The target was the addiction module toxin RelE from Sphingobacteriales.

Target sequence: MHLEFLITEPFDNDMKSLLPVLQKRIKKTINSISGSLLNGKDKFTGRASMPHSFNLKDGLTSSLYLVEVGEGKKMIVAVDDDPIFDKLSLTLFRLVDNEKGDSVYKEIGQRLYKNQGLLK

Starting minibinder sequence: MYERVRIGDREFFLGLAVADGLRRLKEVSPEERRERLEAFQEVLRAQGVPPGEVALLADQIYEVFAAQ

Predicted structure:
Amino acid sequence: MHLEFLITEPFDNDMKSLLPVLQKRIKKTINSISGSLLNGKDKFTGRASMPHSFNLKDGLTSSLYLVEVGEGKKMIVAVDDDPIFDKLSLTLFRLVDNEKGDSVYKEIGQRLYKNQGLLK
Amino acid sequence: MYERVRIGDREFFLGLAVADGLRRLKEVSPEERRERLEAFQEVLRAQGVPPGEVALLADQIYEVFAAQ
């Protein structure tokens, strides 16, 4: 199993708005947290939350997480398993200030799941 | 995250990583495709698809994604 990152344009823009030194620190933290998902020493669970519940159809569960990444920032990320090619895909949606994390998480999830017709 | 696919009157929600995997299967050898579709059959079984239907349904869903 290996990791695959899918960097969205909004996330890339969020990252590029930061001073280069902060970009490097946050990228290092993201790589460390993400790598821990594969090696059984899971650092992801201690930093990740789901601050809003989405009532999805057919017993589906959200794969959207709000993750602490240091420097006063959180990221909104989807973590999806692909058993066809034995990979774990991380889609990085936004990188935001800690105080905006809950509201941006809710906005992203509502938009994505509504557009997919998954909300009850 | 999910993609919706409809086969007849049935509706399935597939994770985005699974959907991407299905699209990639058209690029592999027929032998590898058969093996990887067995992994997809397990995804469908986990969603409650009966054993007698799972192989046909996996092929039908694959064909939808391969045509994209």

Every structure and outcome described here was predicted by a model, and none was measured in an experiment.

## Variant 1: R24N

The R24N variant was predicted to lose affinity for the target. In the binder's first helix, R24 had formed a salt bridge with target E4 and rested against target F85, despite the nearby positive charge of target K87. Asparagine is shorter and uncharged, so it probably could not replace these contacts, though the variant had no reliable bound structure to confirm this. The starting design remained the parent sequence.

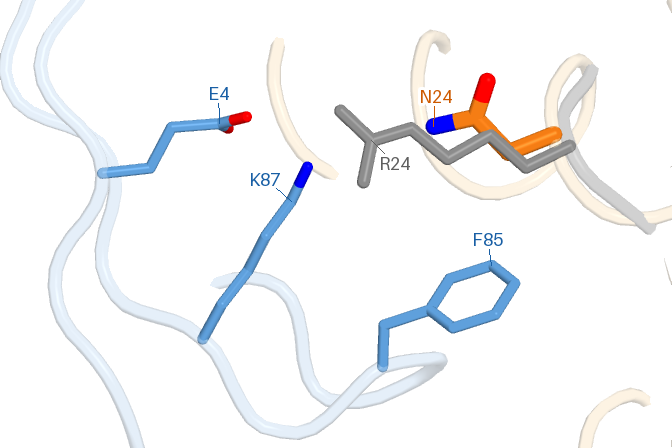
R24N, with the old side chain in gray, the new one in orange, and target E4, F85 and K87 in blue. In every panel, a dashed line is a polar contact in that particular model; the text follows the consensus of the predictions, so the two can differ.

## Variant 2: F13Y, L22R, E32Q, A39I

Predicted binding with F13Y, L22R, E32Q and A39I worsened, and all four were dropped. Binder F13, on the second strand, had lain against target L60 and L118, and binder L22 against target I84. Binder E32 and A39 had only grazed the target's P83–F85 loop. The variant could not be placed with confidence. Putting a charge beside hydrophobic I84 may have hurt, but no single swap could be blamed.

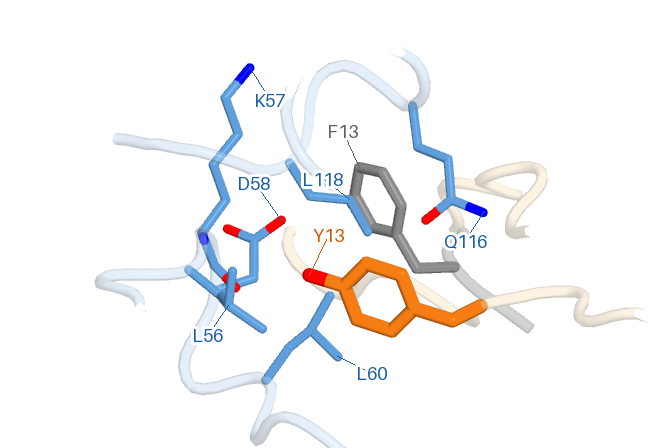
F13Y, overlaid on the parent's pose, with target residues including L60 and L118.

## Variant 3: A39P

A39P counted as a winner for predicted binding and entered the parent sequence. In the binder's second helix, alanine had only brushed target P83 and I84, whereas proline settled against P83. Its compact nonpolar ring may have fitted the loop well enough to outweigh the loss of packing between binder R36 and target I84.

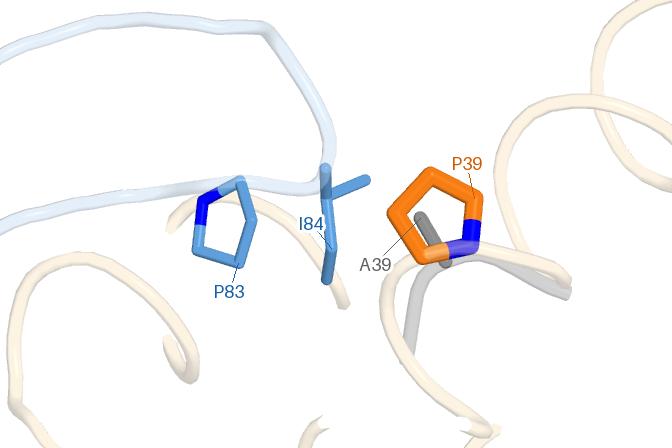
A39P beside target P83 and I84.

## Variant 4: M1L, Q41R

Modelled with the target, the variant carrying M1L and Q41R was seemingly a stronger binder, and both swaps were kept. At the binder's N-terminus, M1 had made a backbone hydrogen bond to target S63 and nestled among target A78, F93 and L112. Leucine retained all this, adding a backbone hydrogen bond to target D80 and contact with target Y113. Binder position 41 made no lasting contact before or after, so leucine's fit in this hydrophobic patch was the likelier cause, although it was not tested alone.

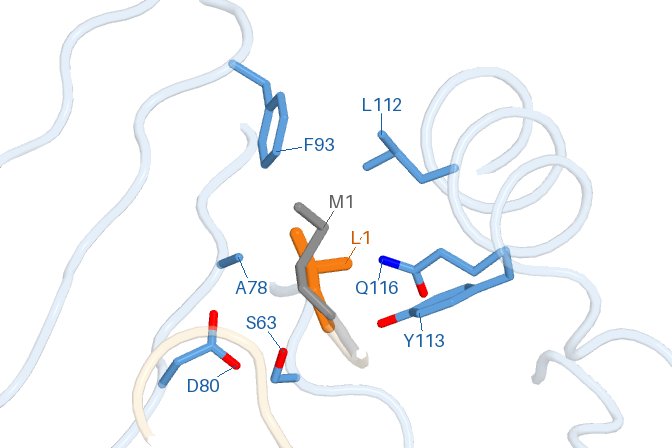
M1L among target S63, A78, D80, F93, L112 and Y113.

## Variant 5: F40W

With F40W, predicted binding weakened, so the parent sequence kept F40. Both aromatic side chains reached from the binder's second helix to target I84. Elsewhere, binder V43 gained contact with target P83, while binder R4 came near the like charge of target K57. The larger ring may have shifted the binder unfavorably.

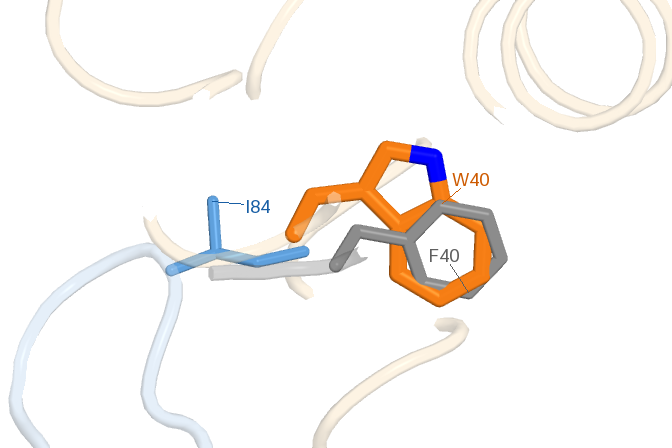
F40W next to target I84.

## Variant 6: R24G

The short version for R24G: binding was expected to be far worse, and the swap was dropped. In this parent, binder R24 leaned on target F85 without the salt bridge to target E4. Glycine gave no dependable bound structure. It offers no side chain to cover F85 and tends to destabilize helices, and either could have contributed.

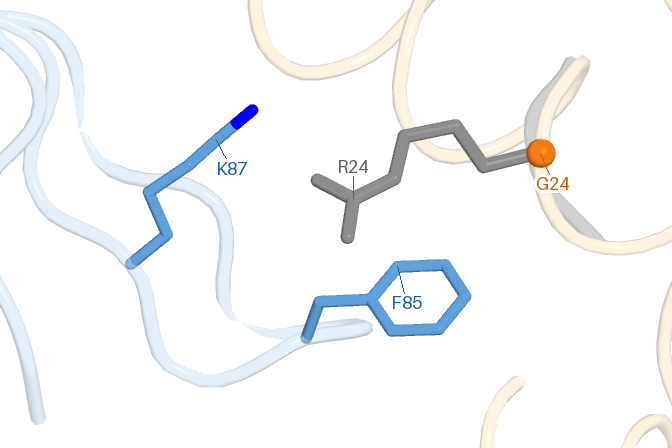
R24G, overlaid on the parent's pose, with target F85 and K87.

## Variant 7: V43A

The V43A variant was predicted to lose a great deal of affinity and was set aside. Binder V43, in the second helix, had only skimmed target P83, yet with alanine the binder's placement became uncertain. So slight a contact did not explain so large a loss.

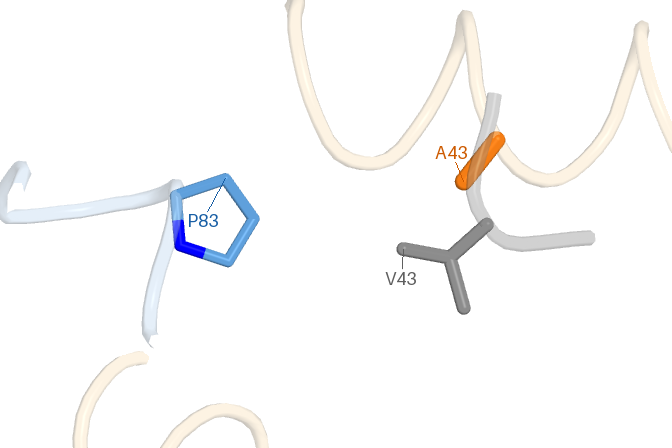
V43A near target P83.

## Variant 8: L22V

Computed binding with L22V improved greatly, and the swap joined the parent sequence. Both side chains met target I84 from the binder's first helix. Elsewhere, binder V43 closed on target P83, and binder L1 traded packing against target Y113 for target D80. The smaller valine may have let the binder sit more snugly while still giving I84 a hydrophobic partner.

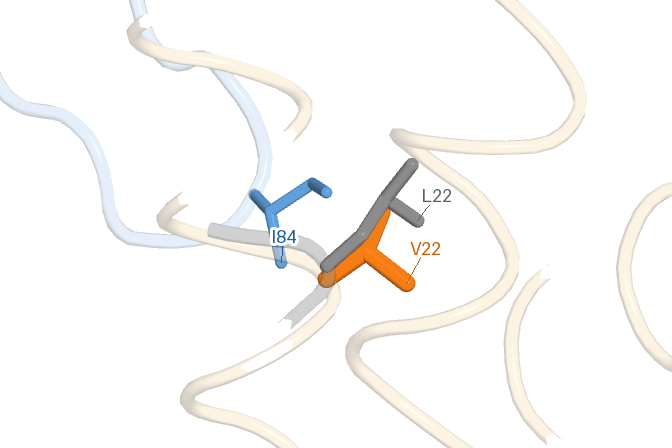
L22V beside target I84.

## Variant 9: R36K

R36K came out about neutral for predicted binding, leaving the parent sequence unchanged. In the binder's second helix, arginine had hydrogen-bonded to the backbone of target I84 and lain along target F85. Lysine kept only the F85 contact, suggesting that the hydrogen bond was dispensable here.

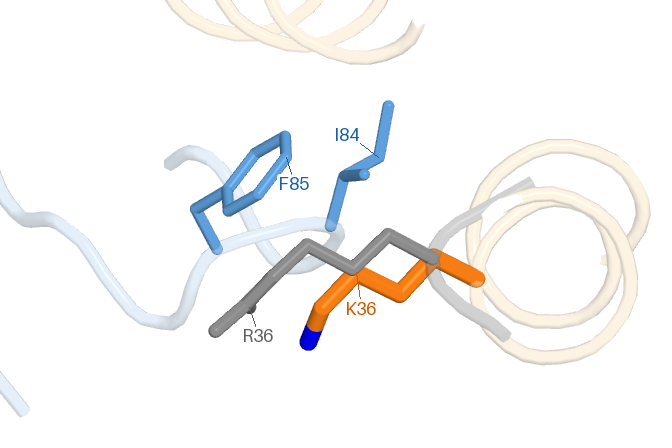
R36K with target I84 and F85.

## Variant 10: Y2Q, V43L

The modelled variant with Y2Q and V43L was seemingly a far weaker binder and was not kept. On the binder's first strand, Y2 had covered target L60 and L118, hydrogen-bonded to the backbone of target T61, and used its own backbone to bond with target Q116. Binder V43 had touched target P83. No trustworthy complex emerged. Losing the aromatic ring was a plausible cause, but its effect could not be separated from that of V43L.

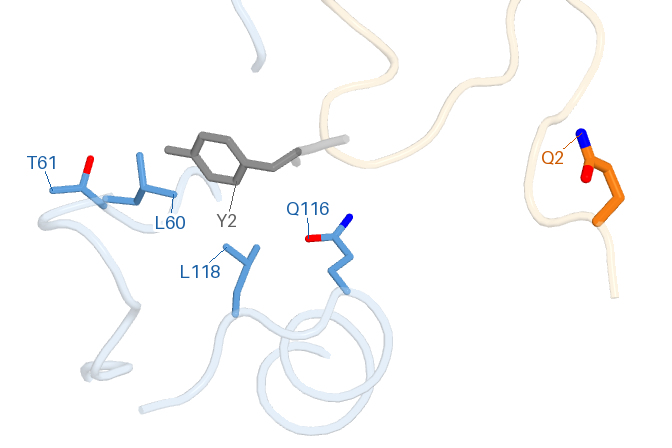
Y2Q, overlaid on the parent's pose, with target L60, T61, Q116 and L118.

## Variant 11: L1K, A17M

With L1K and A17M, predicted binding weakened sharply, and neither was retained. Binder L1 had sat against target A78, D80 and F93, while A17, in the binder's first helix, had fitted against target D80 and D82. The new arrangement was uncertain. Lysine may have brought charge into a largely nonpolar site, or methionine may have been too long for alanine's space.

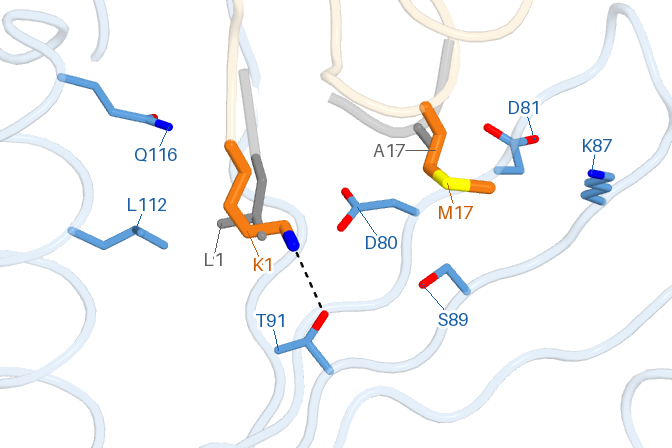
L1K and A17M with target residues including D80, S89, T91 and L112.

## Variant 12: Y2F, F13D, V22L, R36K

In short, Y2F, F13D, V22L and R36K together gave far worse predicted binding and were dropped. Binder F2 still covered target L60 and L118 but lacked the hydroxyl that had bonded to target T61. Binder D13 kept contact with L60, lost L118 and put a negative charge near target D58. V22L still met target I84 but reversed an earlier gain, and R36K, neutral alone, again lost its hydrogen bond. Binder L1 also stopped packing against target D80. Several of these changes could have shared the blame.

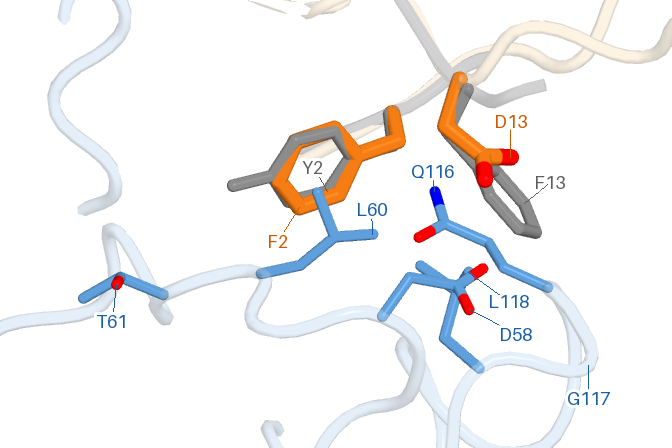
Y2F and F13D with target D58, L60, T61, Q116 and L118.

## Variant 13: A17N, V18F

The variant with A17N and V18F was expected to lose much of its affinity and was discarded. Binder A17 had abutted target D80 and D82, while its neighbor V18 had only lightly touched target D81 through I84. Both swaps added bulk and may have crowded this stretch, though the complex was too uncertain to show it.

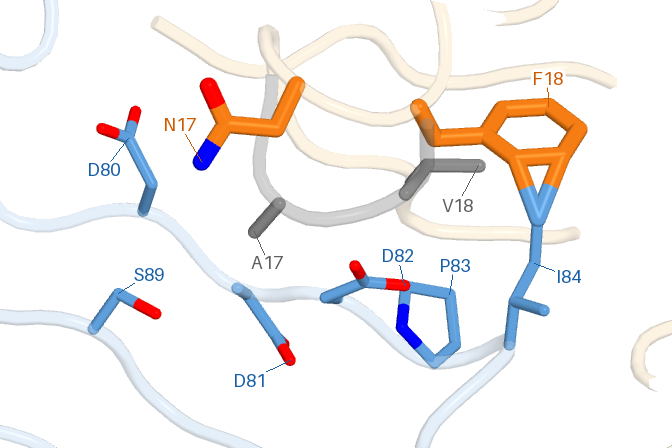
A17N and V18F with target D80 through I84 and S89.

## Variant 14: L16S, L25V, R36K, A46E

Predicted binding with L16S, L25V, R36K and A46E improved, and all four passed into the parent sequence. Binder positions 16 and 46 had no persistent target contact before or after. In the binder's first helix, V25 kept leucine's contact with target F85 but gave up target I84. Binder K36 now lay against both and preserved arginine's hydrogen bond to the I84 backbone. Binder P39 also reached I84, while binder V43 left target P83. Repacking around the loop may have helped, but no individual swap could be credited.

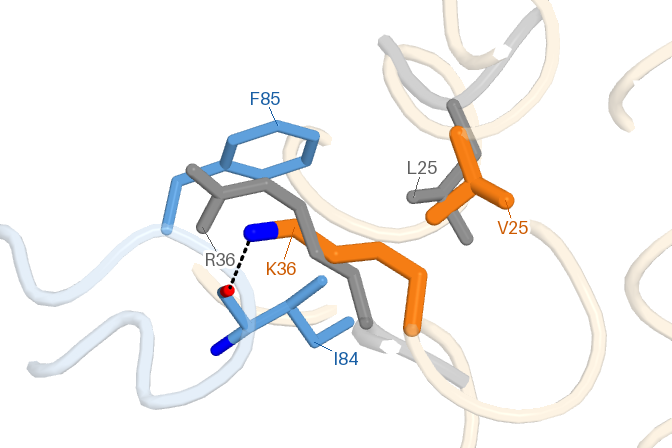
R36K and L25V around target I84 and F85.

## Variant 15: P39F

P39F was a heavy loser for predicted binding, so proline stayed. Binder P39 had fitted against target P83 and I84, whereas phenylalanine yielded no convincing bound arrangement. Given proline's earlier advantage over alanine, this site seemed to reward a compact ring but lack room for a large aromatic one.

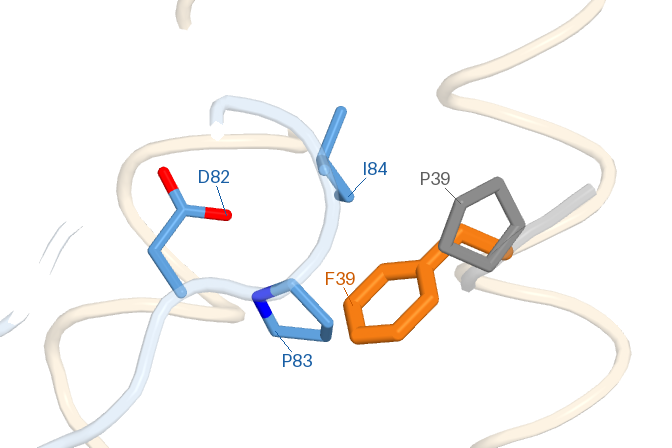
P39F, overlaid on the parent's pose, with target D82, P83 and I84.

## Variant 16: A17D

Modelled in the complex, the A17D variant appeared to be a much weaker binder and was not carried forward. Aspartate kept alanine's contacts with target D80 and D82 and added a hydrogen bond to target S89, while binder F13 gained contact with target K57. The cost of placing a carboxylate beside two acidic residues probably outweighed these additions.

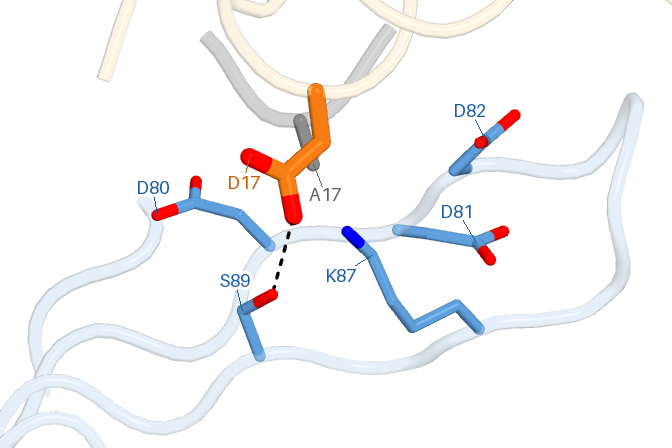
A17D with target D80, D81, D82, K87 and S89.

## Variant 17: L1M, G21S

With L1M and G21S, computed binding weakened, and the parent sequence stood. Methionine kept leucine's contacts and added target T91. In the binder's first helix, G21 had scarcely reached the target, whereas serine hydrogen-bonded to target D82 and pressed against target I84 and F85. Binder R24 regained its salt bridge with target E4. However, binder A17 lost D82, binder V22 lost I84, and binder K36 lost its hydrogen bond. Serine may have nudged the loop away, though neither swap was tested alone.

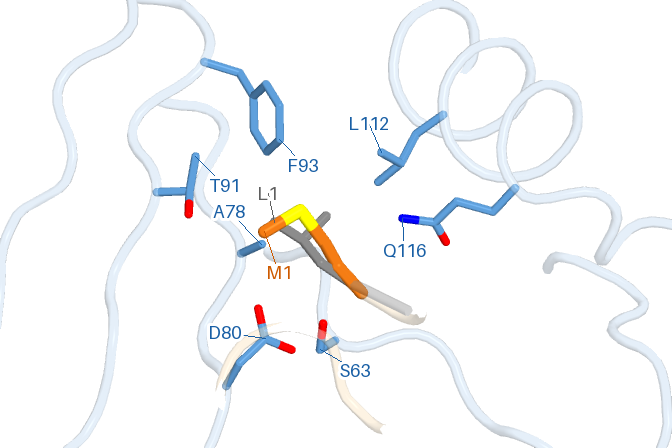
L1M among target S63, A78, D80, T91, F93 and L112.

## Overall best design

Variant 14 was the best design, with a confidently modelled interface and far better predicted binding than the start. It carried M1L, L16S, L22V, L25V, R36K, A39P, Q41R and A46E.

Final sequence: LYERVRIGDREFFLGSAVADGVRRVKEVSPEERREKLEPFREVLREQGVPPGEVALLADQIYEVFAAQ

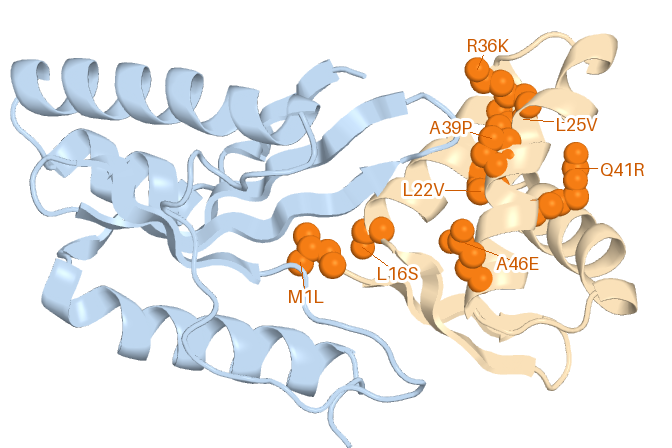
The final complex, with the target in pale blue, the binder in pale orange, and side chains that differ from the start as orange spheres.

## What the predictions favored

The predictions favored a close, largely nonpolar fit around the target's P83–F85 loop. Compact binder residues V22, V25, V28 and P39 supplied it, along with F40 and the long side chains of R24 and K36, where arginine also served. At the binder's N-terminus, they favored hydrophobic L1 against target A78, F93 and L112, with its backbone bonded to target S63 and D80. Aromatic binder residues Y2 and F13 covered target L60 and L118, and binder Y2 and R4 hydrogen-bonded to target Q116. Binder position 17 did best as a small, uncharged alanine beside target D80 and D82.

The predictions disfavored an acidic residue at binder position 17, larger rings at 39 or 40, and shorter side chains at 24 or 43. Charge at binder positions 1, 13 or 22, loss of tyrosine at 2, and extra bulk at 17, 18 or 21 also looked worth avoiding, though that evidence came from combined swaps.